The surface that the binder covered ran along a strand of the target, a type 1 glutamine amidotransferase domain-containing protein from Actinomycetes, and across a hydrophobic patch to a neighbouring helix with a cluster of glutamates at one end.

Target sequence: MTKVLFVVTAATGWTLKDGSVHPTGYWAEELAEPHRLFREAGWGTTIATPGGVAPTLDELSLGVAGGMPKRRKEIRAYLDSIKQELDHPLALDTVDESDYDLVFYPGGHGPMEDLAVDPVSGTLLVRRLDSGQPLALLCHARPPSSPPRATTVPTHSSVAR

Starting design, a 68-residue minibinder: RTLRVRKEGNTYIFESDDSFLILFQNPKNPTSKEIYKEAAKAFLKFFSRSYGGKVEFDDDDDFDLEID

Co-folded model of the target and the binder:
């Protein structure tokens, strides 16, 4: 059985420069739709987070920014259907990523709060890149909120060209 | 609305107006190539369904993604 590891943010808030905290988390469709598609292909799925903390949905992802109302409802229903998996993730430090055929990081602003600075995730990413085993990173071209830092991810940068 | 697919070294890049995915693979590993193709098909379907629009491939890379 082909297996995919979803490395999901455990962040619940993002501290802005003015000291305020914005709610954040994983972006609904960027987790739900790949998860559904991999399951439909007969792949096994595993969700892991820093510390094994159940991940928090970024509610903006199911607001108007998340698309048409019918689409948002379908995504929420799918996330509800996998709630048991979402509520009981593995702790990322217990995972051997080499056991997975694909490692996937869904996007959203939450990963910038915890995964970007998490030493367990950083070490995992180095091992994955060194091994050459499949790795997928999903990023937004624009953050869902007004973040204090610019990203260097080559969505619209010239680094790739 | 356009989904672009292009390759830069060992990295395939899927781009839409709002989102961007990097799919990294070492092409020297034959087992990973099969998994990579299956993942790329799933991500193409995800982007097409989630963002809509016409799929465009970079002229240099589009045959490798679809044929293999």
């Amino acid at each position: 059985m082909t297996k995919v590891l979803f490395v999901v943010t455990a962040a619940t808030g993002w501290t802005l420069k003015d000291g305020s905290v914005h709610p954040t988390g994983y972006w609904a469709e960027e987790l739900a739709e790949p998860h559904r598609l991999f399951r439909e292909a007969g792949w096994g799925t595993t969700i892991a987070t820093p510390g094994g903390v159940a991940p928090t949905l970024d509610e903006l992802s199911l607001g108007v920014a998340g698309g048409m109302p019918k689409r948002r409802k379908e995504i929420r229903a799918y996330l509800d259907s996998i709630k048991q998996e979402l509520d009981h993730p593995l702790a990322l430090d217990t995972v051997d990523e080499s056991d997975y055929d694909l490692v996937f990081y869904p996007g959203g602003h939450g990963p910038m709060e915890d995964l970007a600075v998490d030493p367990v995730s950083g070490t995992l990413l180095v091992r994955r890149l060194d091994s050459g085993q499949p790795l997928a990173l999903l990023c937004h071209a624009r953050p869902p909120s007004s973040p204090p830092r610019a990203t260097t991810v080559p969505t619209h940068s010239s680094v790739a060209r | 609305r356009t989904l672009r697919v292009r390759k830069e070294g060992n990295t395939y890049i899927f781009e839409s107006d709002d989102s961007f995915l990097i799919l990294f693979q070492n092409p020297k590993n034959p087992t990973s190539k099969e998994i990579y193709k299956e993942a790329a098909k799933a991500f193409l379907k995800f982007f097409s369904r989630s963002y809509g629009g016409k799929v465009e491939f970079d002229d240099d890379d589009d045959f490798d993604l679809e044929i293999d």

Nothing here was measured; every structure and every effect on binding was computed.

The binder's third strand paired with the target's strand, with F20, I22 and F24 making backbone hydrogen bonds to target C139, L137 and L135. Its helix lay alongside, setting F43 against target F38, L102, F104 and A136, and F46 between the target's helix and strand. Each variant was built on the best design so far, the incumbent, and compared with it. Residues belong to the binder unless identified as the target's.

Between the starting design and the E15Q variant, neither was predicted to be the better binder. Position 15, on the second strand, made no persistent contact with the target as glutamate or as glutamine, so removing the charge presumably changed little at the interface. The starting design remained the incumbent.

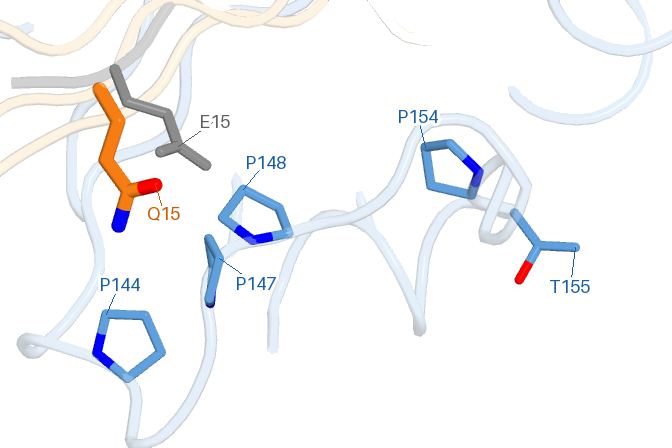
E15Q with target P144, P147, P148, P154 and T155, showing the old side chain in gray, the new one in orange and target residues in blue. Each close-up shows one of several predicted models, with close polar atoms joined by dashes; the discussion ignores those that don't recur across predictions.

With the incumbent as the baseline, S19A raised predicted affinity. The serine, at the start of the third strand, had hydrogen-bonded to target E30, whereas alanine only grazed that residue and the target's L138 to A141 stretch. Elsewhere, E38 gained a hydrogen bond to target W43. A methyl group may have suited this spot because it costs less to strip of water than a hydroxyl does. S19A was carried forward.

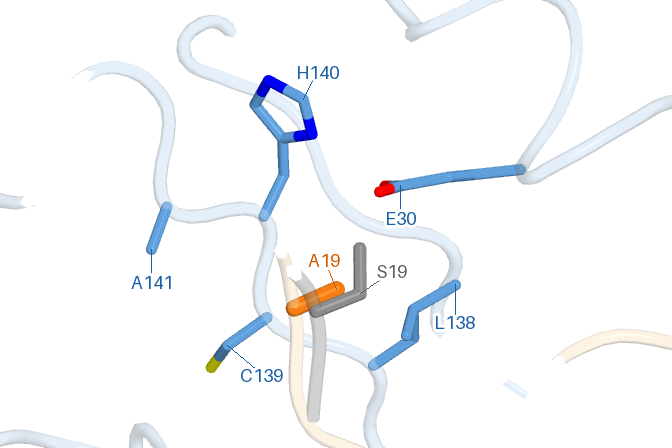
S19A with target E30, L138, C139, H140 and A141.

The pair D18W+A42V matched the incumbent in predicted binding. In the loop before the third strand, tryptophan kept the backbone hydrogen bond to target A141 but gave up the aspartate's salt bridge and packing with target R142. On the helix, valine reached target L37 as well as F38, while S50 lost a hydrogen bond to target R71. Gains and losses may have cancelled, and neither mutation was kept.

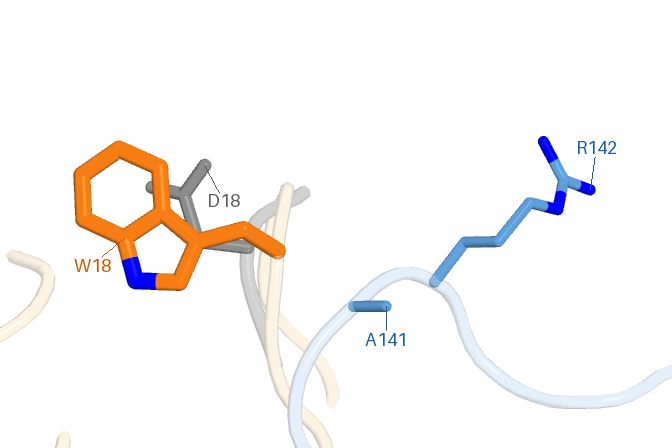
D18W with target A141 and R142.

The I22R+F43Y variant showed greatly reduced binding in the prediction and was discarded. It could not be placed reliably on the target, leaving only the old contacts as a guide. I22 had paired with target L137 and rested against target V153, and F43 had occupied the hydrophobic patch. A charge on the pairing strand or a hydroxyl among nonpolar side chains could each be costly, but the two effects were not separated.

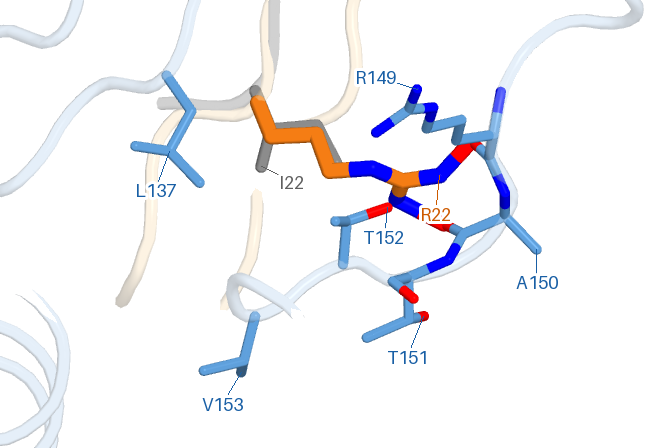
I22R with target L137 and the target's R149 to V153 segment.

Of the incumbent and the L21M+A39L variant, the better predicted binder was the incumbent, by a wide margin. L21, on the third strand, had lain against target L138, and A39, on the helix, had just brushed target F38, W43 and L102. No dependable model of the new complex emerged. Leucine may have been too bulky for the alanine's space, or flexible methionine a poor substitute on the strand. Both were dropped.

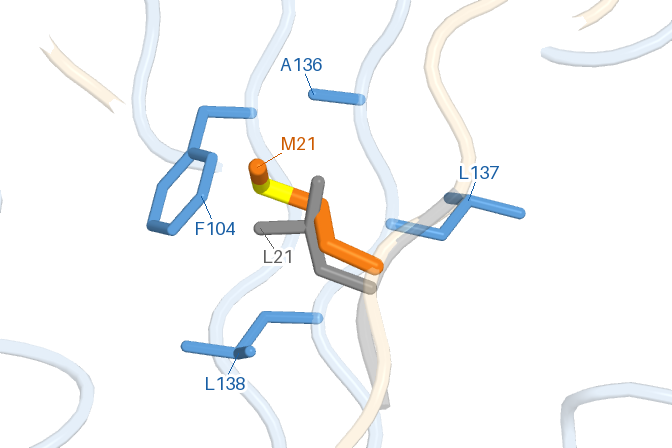
L21M with target F104, A136, L137 and L138.

Relative to the incumbent, S50T lowered computed affinity and was not adopted. The serine, near the end of the helix, had hydrogen-bonded to target E29 and R71. Threonine retains the hydroxyl and adds only a methyl group, and because the variant's position on the target was uncertain, the contacts did not explain the loss.

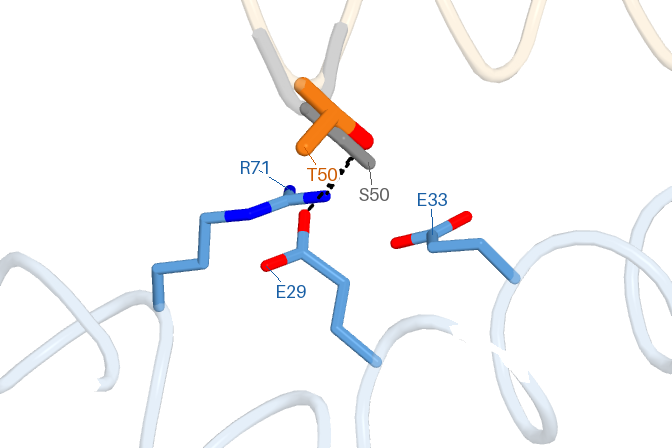
S50T with target E29, E33 and R71.

The combination D18S+L23E underperformed the incumbent in predicted binding. D18 had formed a salt bridge with target R142, and L23, on the third strand, had sat against target A136. The variant gave no trustworthy binding geometry. Serine cannot make that salt bridge, and glutamate would bring a charge to a nonpolar contact, so either might have been responsible. The incumbent stood.

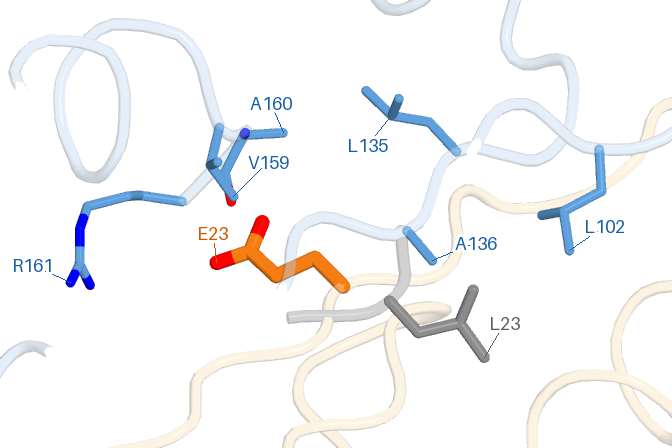
L23E with target L102, L135, A136, V159, A160 and R161.

The N26K+A42I variant showed improved predicted binding. In the loop after the third strand, N26 had merely touched target G132 in the incumbent, whereas K26 made a backbone hydrogen bond to it. On the helix, alanine had met only target F38, but isoleucine spread across target L37, F38, A41 and W43. Q25 replaced S32 against target P134, and S50 lost its bond to target R71. Fuller hydrophobic cover and longer backbone pairing were both plausible causes, and the two mutations entered the incumbent together.

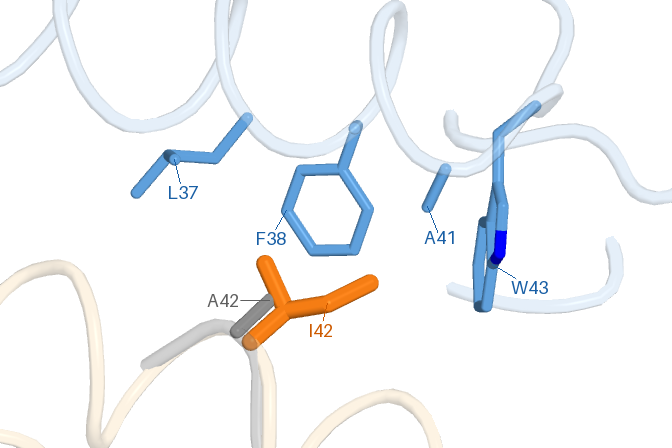
A42I with target L37, F38, A41 and W43.

Between the new incumbent and the L23F+Y36F variant, the prediction favored neither. Phenylalanine at 23 extended the leucine's contact with target A136 to target L102, P134 and L135. On the helix, F36 met target P134 where tyrosine had made no lasting contact, and A39 settled against target W43. The contacts did not reveal why this extra packing brought no benefit, and the pair was left behind.

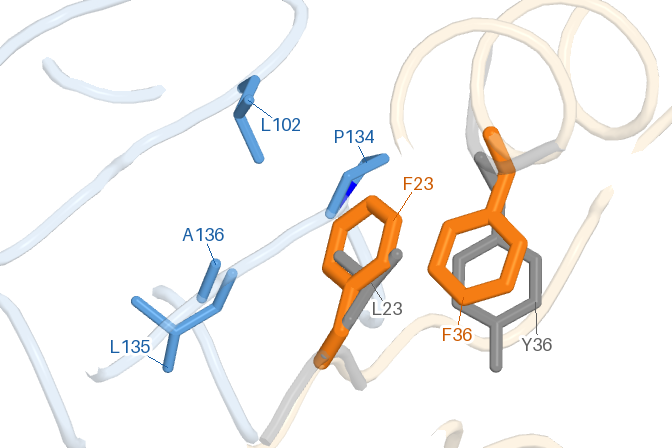
L23F+Y36F with target L102, P134, L135 and A136.

Against the same baseline, R49K+S50T left expected affinity where it was. Lysine preserved both the arginine's salt bridge to target E33 and its proximity to the like-charged target R36, while adding packing against target E33 and R71 and a backbone hydrogen bond to the latter. Threonine kept the bond to target E29 and also bonded to target R71. Such polar contacts compete with water, which may be why they yielded little. The incumbent was unchanged.

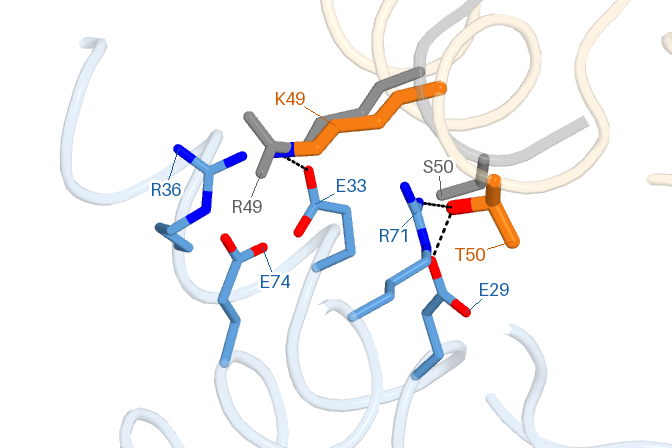
R49K+S50T with target E29, E33, R36, R71 and E74.

The single mutation F46A fell short of the incumbent in modelled binding. From the helix, the phenyl ring had spanned target E30, E33, P34 and L138, of which alanine reached only E33. F43 picked up a contact with target P34, but Y51 lost its hydrogen bond to target E30. The ring probably mattered because it filled the space between the target's helix and strand, and it was retained.

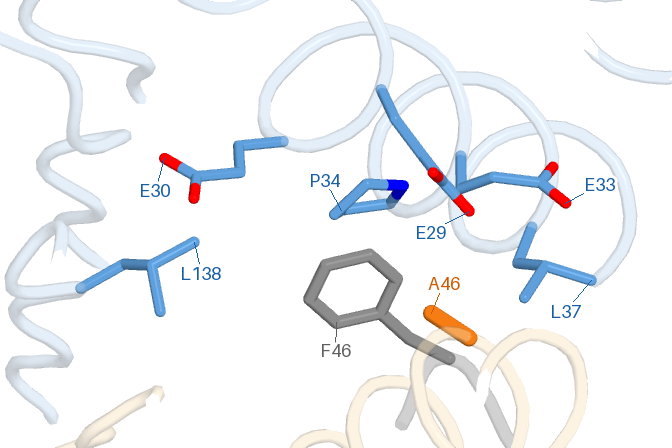
F46A with target E29, E30, E33, P34, L37 and L138.

The Q25L+K26Y variant showed reduced predicted binding and was set aside. In the loop after the third strand, leucine lost the glutamine's contact with target P134, and tyrosine leaned on target G132 without the backbone hydrogen bond that K26 had made. F24 gained a contact with target L135. A looser hold by this loop was a reasonable reading, although neither mutation could be singled out.

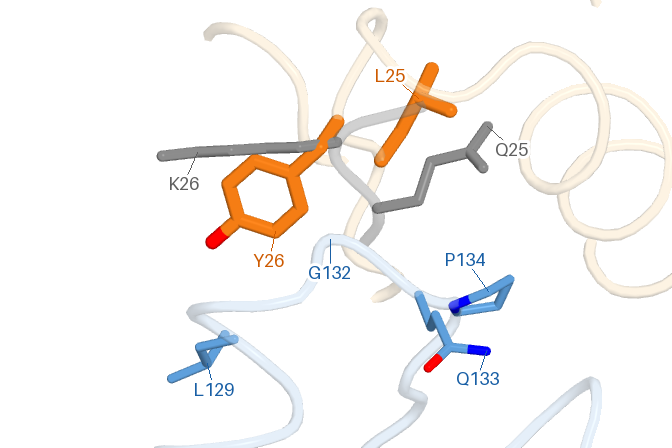
Q25L+K26Y with target L129, G132, Q133 and P134.

Of the incumbent and the I22L variant, neither was computed to bind better. Both residues made the same backbone hydrogen bond to target L137, in the middle of the paired strand. Exchanging one aliphatic isomer for another apparently preserved what this position needed, and isoleucine stayed.

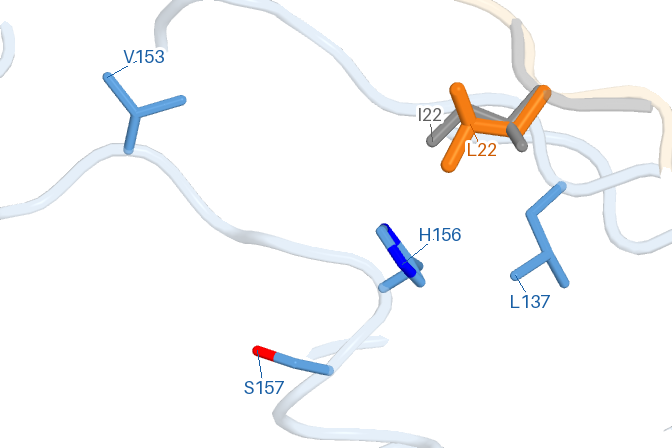
I22L with target L137, V153, H156 and S157.

Compared with the incumbent, F43G lowered predicted affinity. Glycine kept none of the ring's contacts with target F38, L102, F104 and A136. A39 now touched target L102 and F24 met target L135 and L137, while Q25 came away from target P134. Removing the ring probably left the hydrophobic patch poorly filled, and glycine may also have destabilized the helix. The mutation was rejected.

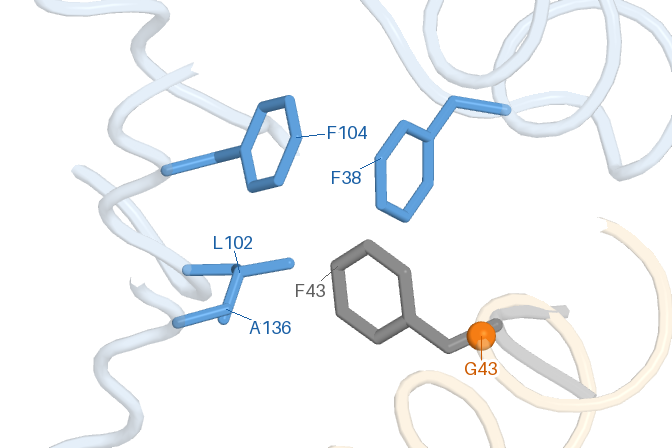
F43G with target F38, L102, F104 and A136.

The pair F20I+S50T drew level with the incumbent in computed binding. On the third strand, isoleucine kept the backbone hydrogen bond to target C139 but lost the ring's packing against it. Threonine engaged target E29 as serine had, and F47 lost contact with target L138. The result suggested that the backbone mattered more than the ring at position 20. Neither mutation was taken up.

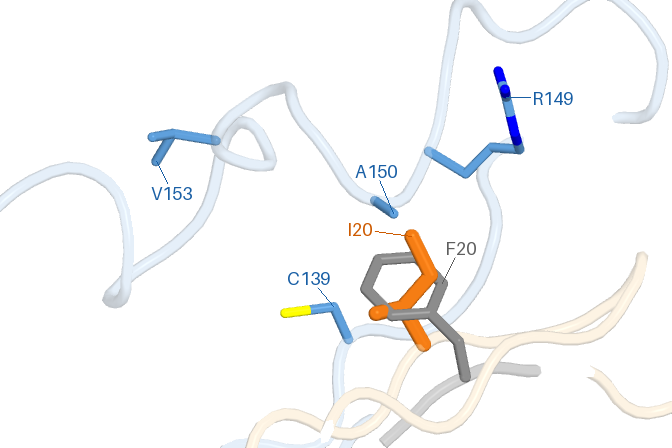
F20I with target C139, R149, A150 and V153.

The F24Y+Q25R+K26L variant showed essentially unchanged binding in the prediction. At the end of the strand, tyrosine kept the existing contacts, added packing against target L135, L137 and P154, and hydrogen-bonded to the backbone of target T152. Arginine gave up target P134, while leucine retained the backbone bond to target G132 and lay against target L129 and G132. Farther off, R6 bonded to the backbone of target P148 and E8 formed a salt bridge with target R149. Why so many new contacts gave no net gain was unclear, and the incumbent held.

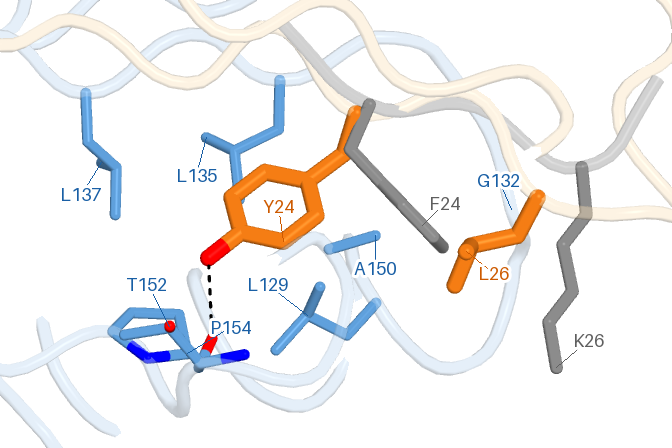
F24Y+K26L with target L129, G132, L135, L137, T152 and P154.

Of the incumbent and the L3V+D18E variant, the better predicted binder was the variant. Position 3, on the first strand, had no stable contact with the target before or after, and glutamate at 18 made the same backbone hydrogen bond to target A141 as aspartate. The contacts therefore did not account for the gain or assign it to either mutation. Both were carried forward.

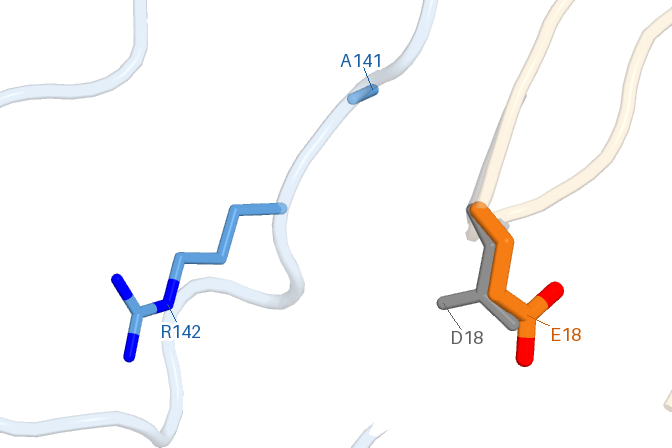
D18E with target A141 and R142.

With that incumbent as the baseline, F24M+P27K+S50T raised predicted affinity. Methionine kept the strand's backbone bond to target L135 and shifted the side-chain packing from target L129 to L135. Loop position 27 stayed clear of the target as either proline or lysine, and threonine held target E29 as serine had. A39 and Y51 gained packing against target W43 and E30 respectively, while F47 left target L138. A more adaptable strand end and loop might have let the binder settle better, but no mutation could be credited alone. All three were kept.

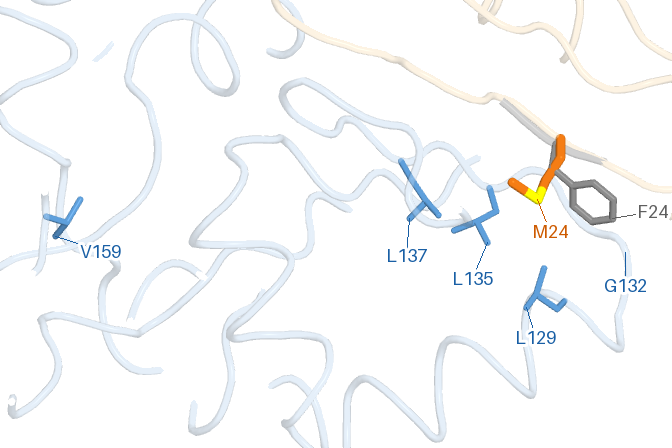
F24M with target L129, G132, L135, L137 and V159.

That variant was the best design of the run. It carried L3V+D18E+S19A+F24M+N26K+P27K+A42I+S50T, had a confidently modelled interface, and was predicted to bind far better than the starting design.

Final sequence: RTVRVRKEGNTYIFESDEAFLILMQKKKNPTSKEIYKEAAKIFLKFFSRTYGGKVEFDDDDDFDLEID

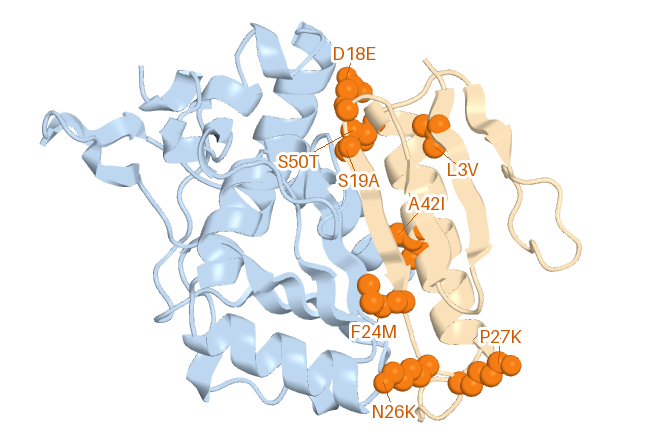
The whole final complex, with the target in pale blue, the binder in pale orange and the side chains that differ from the start as orange spheres.

The predictions favored a binder that paired its backbone along the target's strand and flanking loops, with positions 18, 20, 22, 24 and 26 bonded to target A141, C139, L137, L135 and G132. The strand was best served by alanine rather than serine at 19 and by largely hydrophobic side chains from 20 to 24, with some freedom of shape at 20, 22, 23 and 24. On the helix, the favored residues were phenylalanine at 43 for the target's hydrophobic patch and at 46 for the space between target P34 and L138. Isoleucine at 42, covering target L37 and F38, belonged to an improved pair with lysine at 26. A small hydroxyl-bearing residue at 50 met target E29, although threonine there accompanied worse, equal and better predictions depending on the rest of the sequence.

The clearest thing to avoid was stripping the ring from 43 or 46. The predictions also disfavored variants with a charge at 22 or 23, tyrosine at 43, L21M+A39L or Q25L+K26Y, though all that evidence came from paired mutations. Extra contacts around the rim did not reliably raise predicted affinity; what the favored designs shared was a paired strand beside a well-filled hydrophobic patch.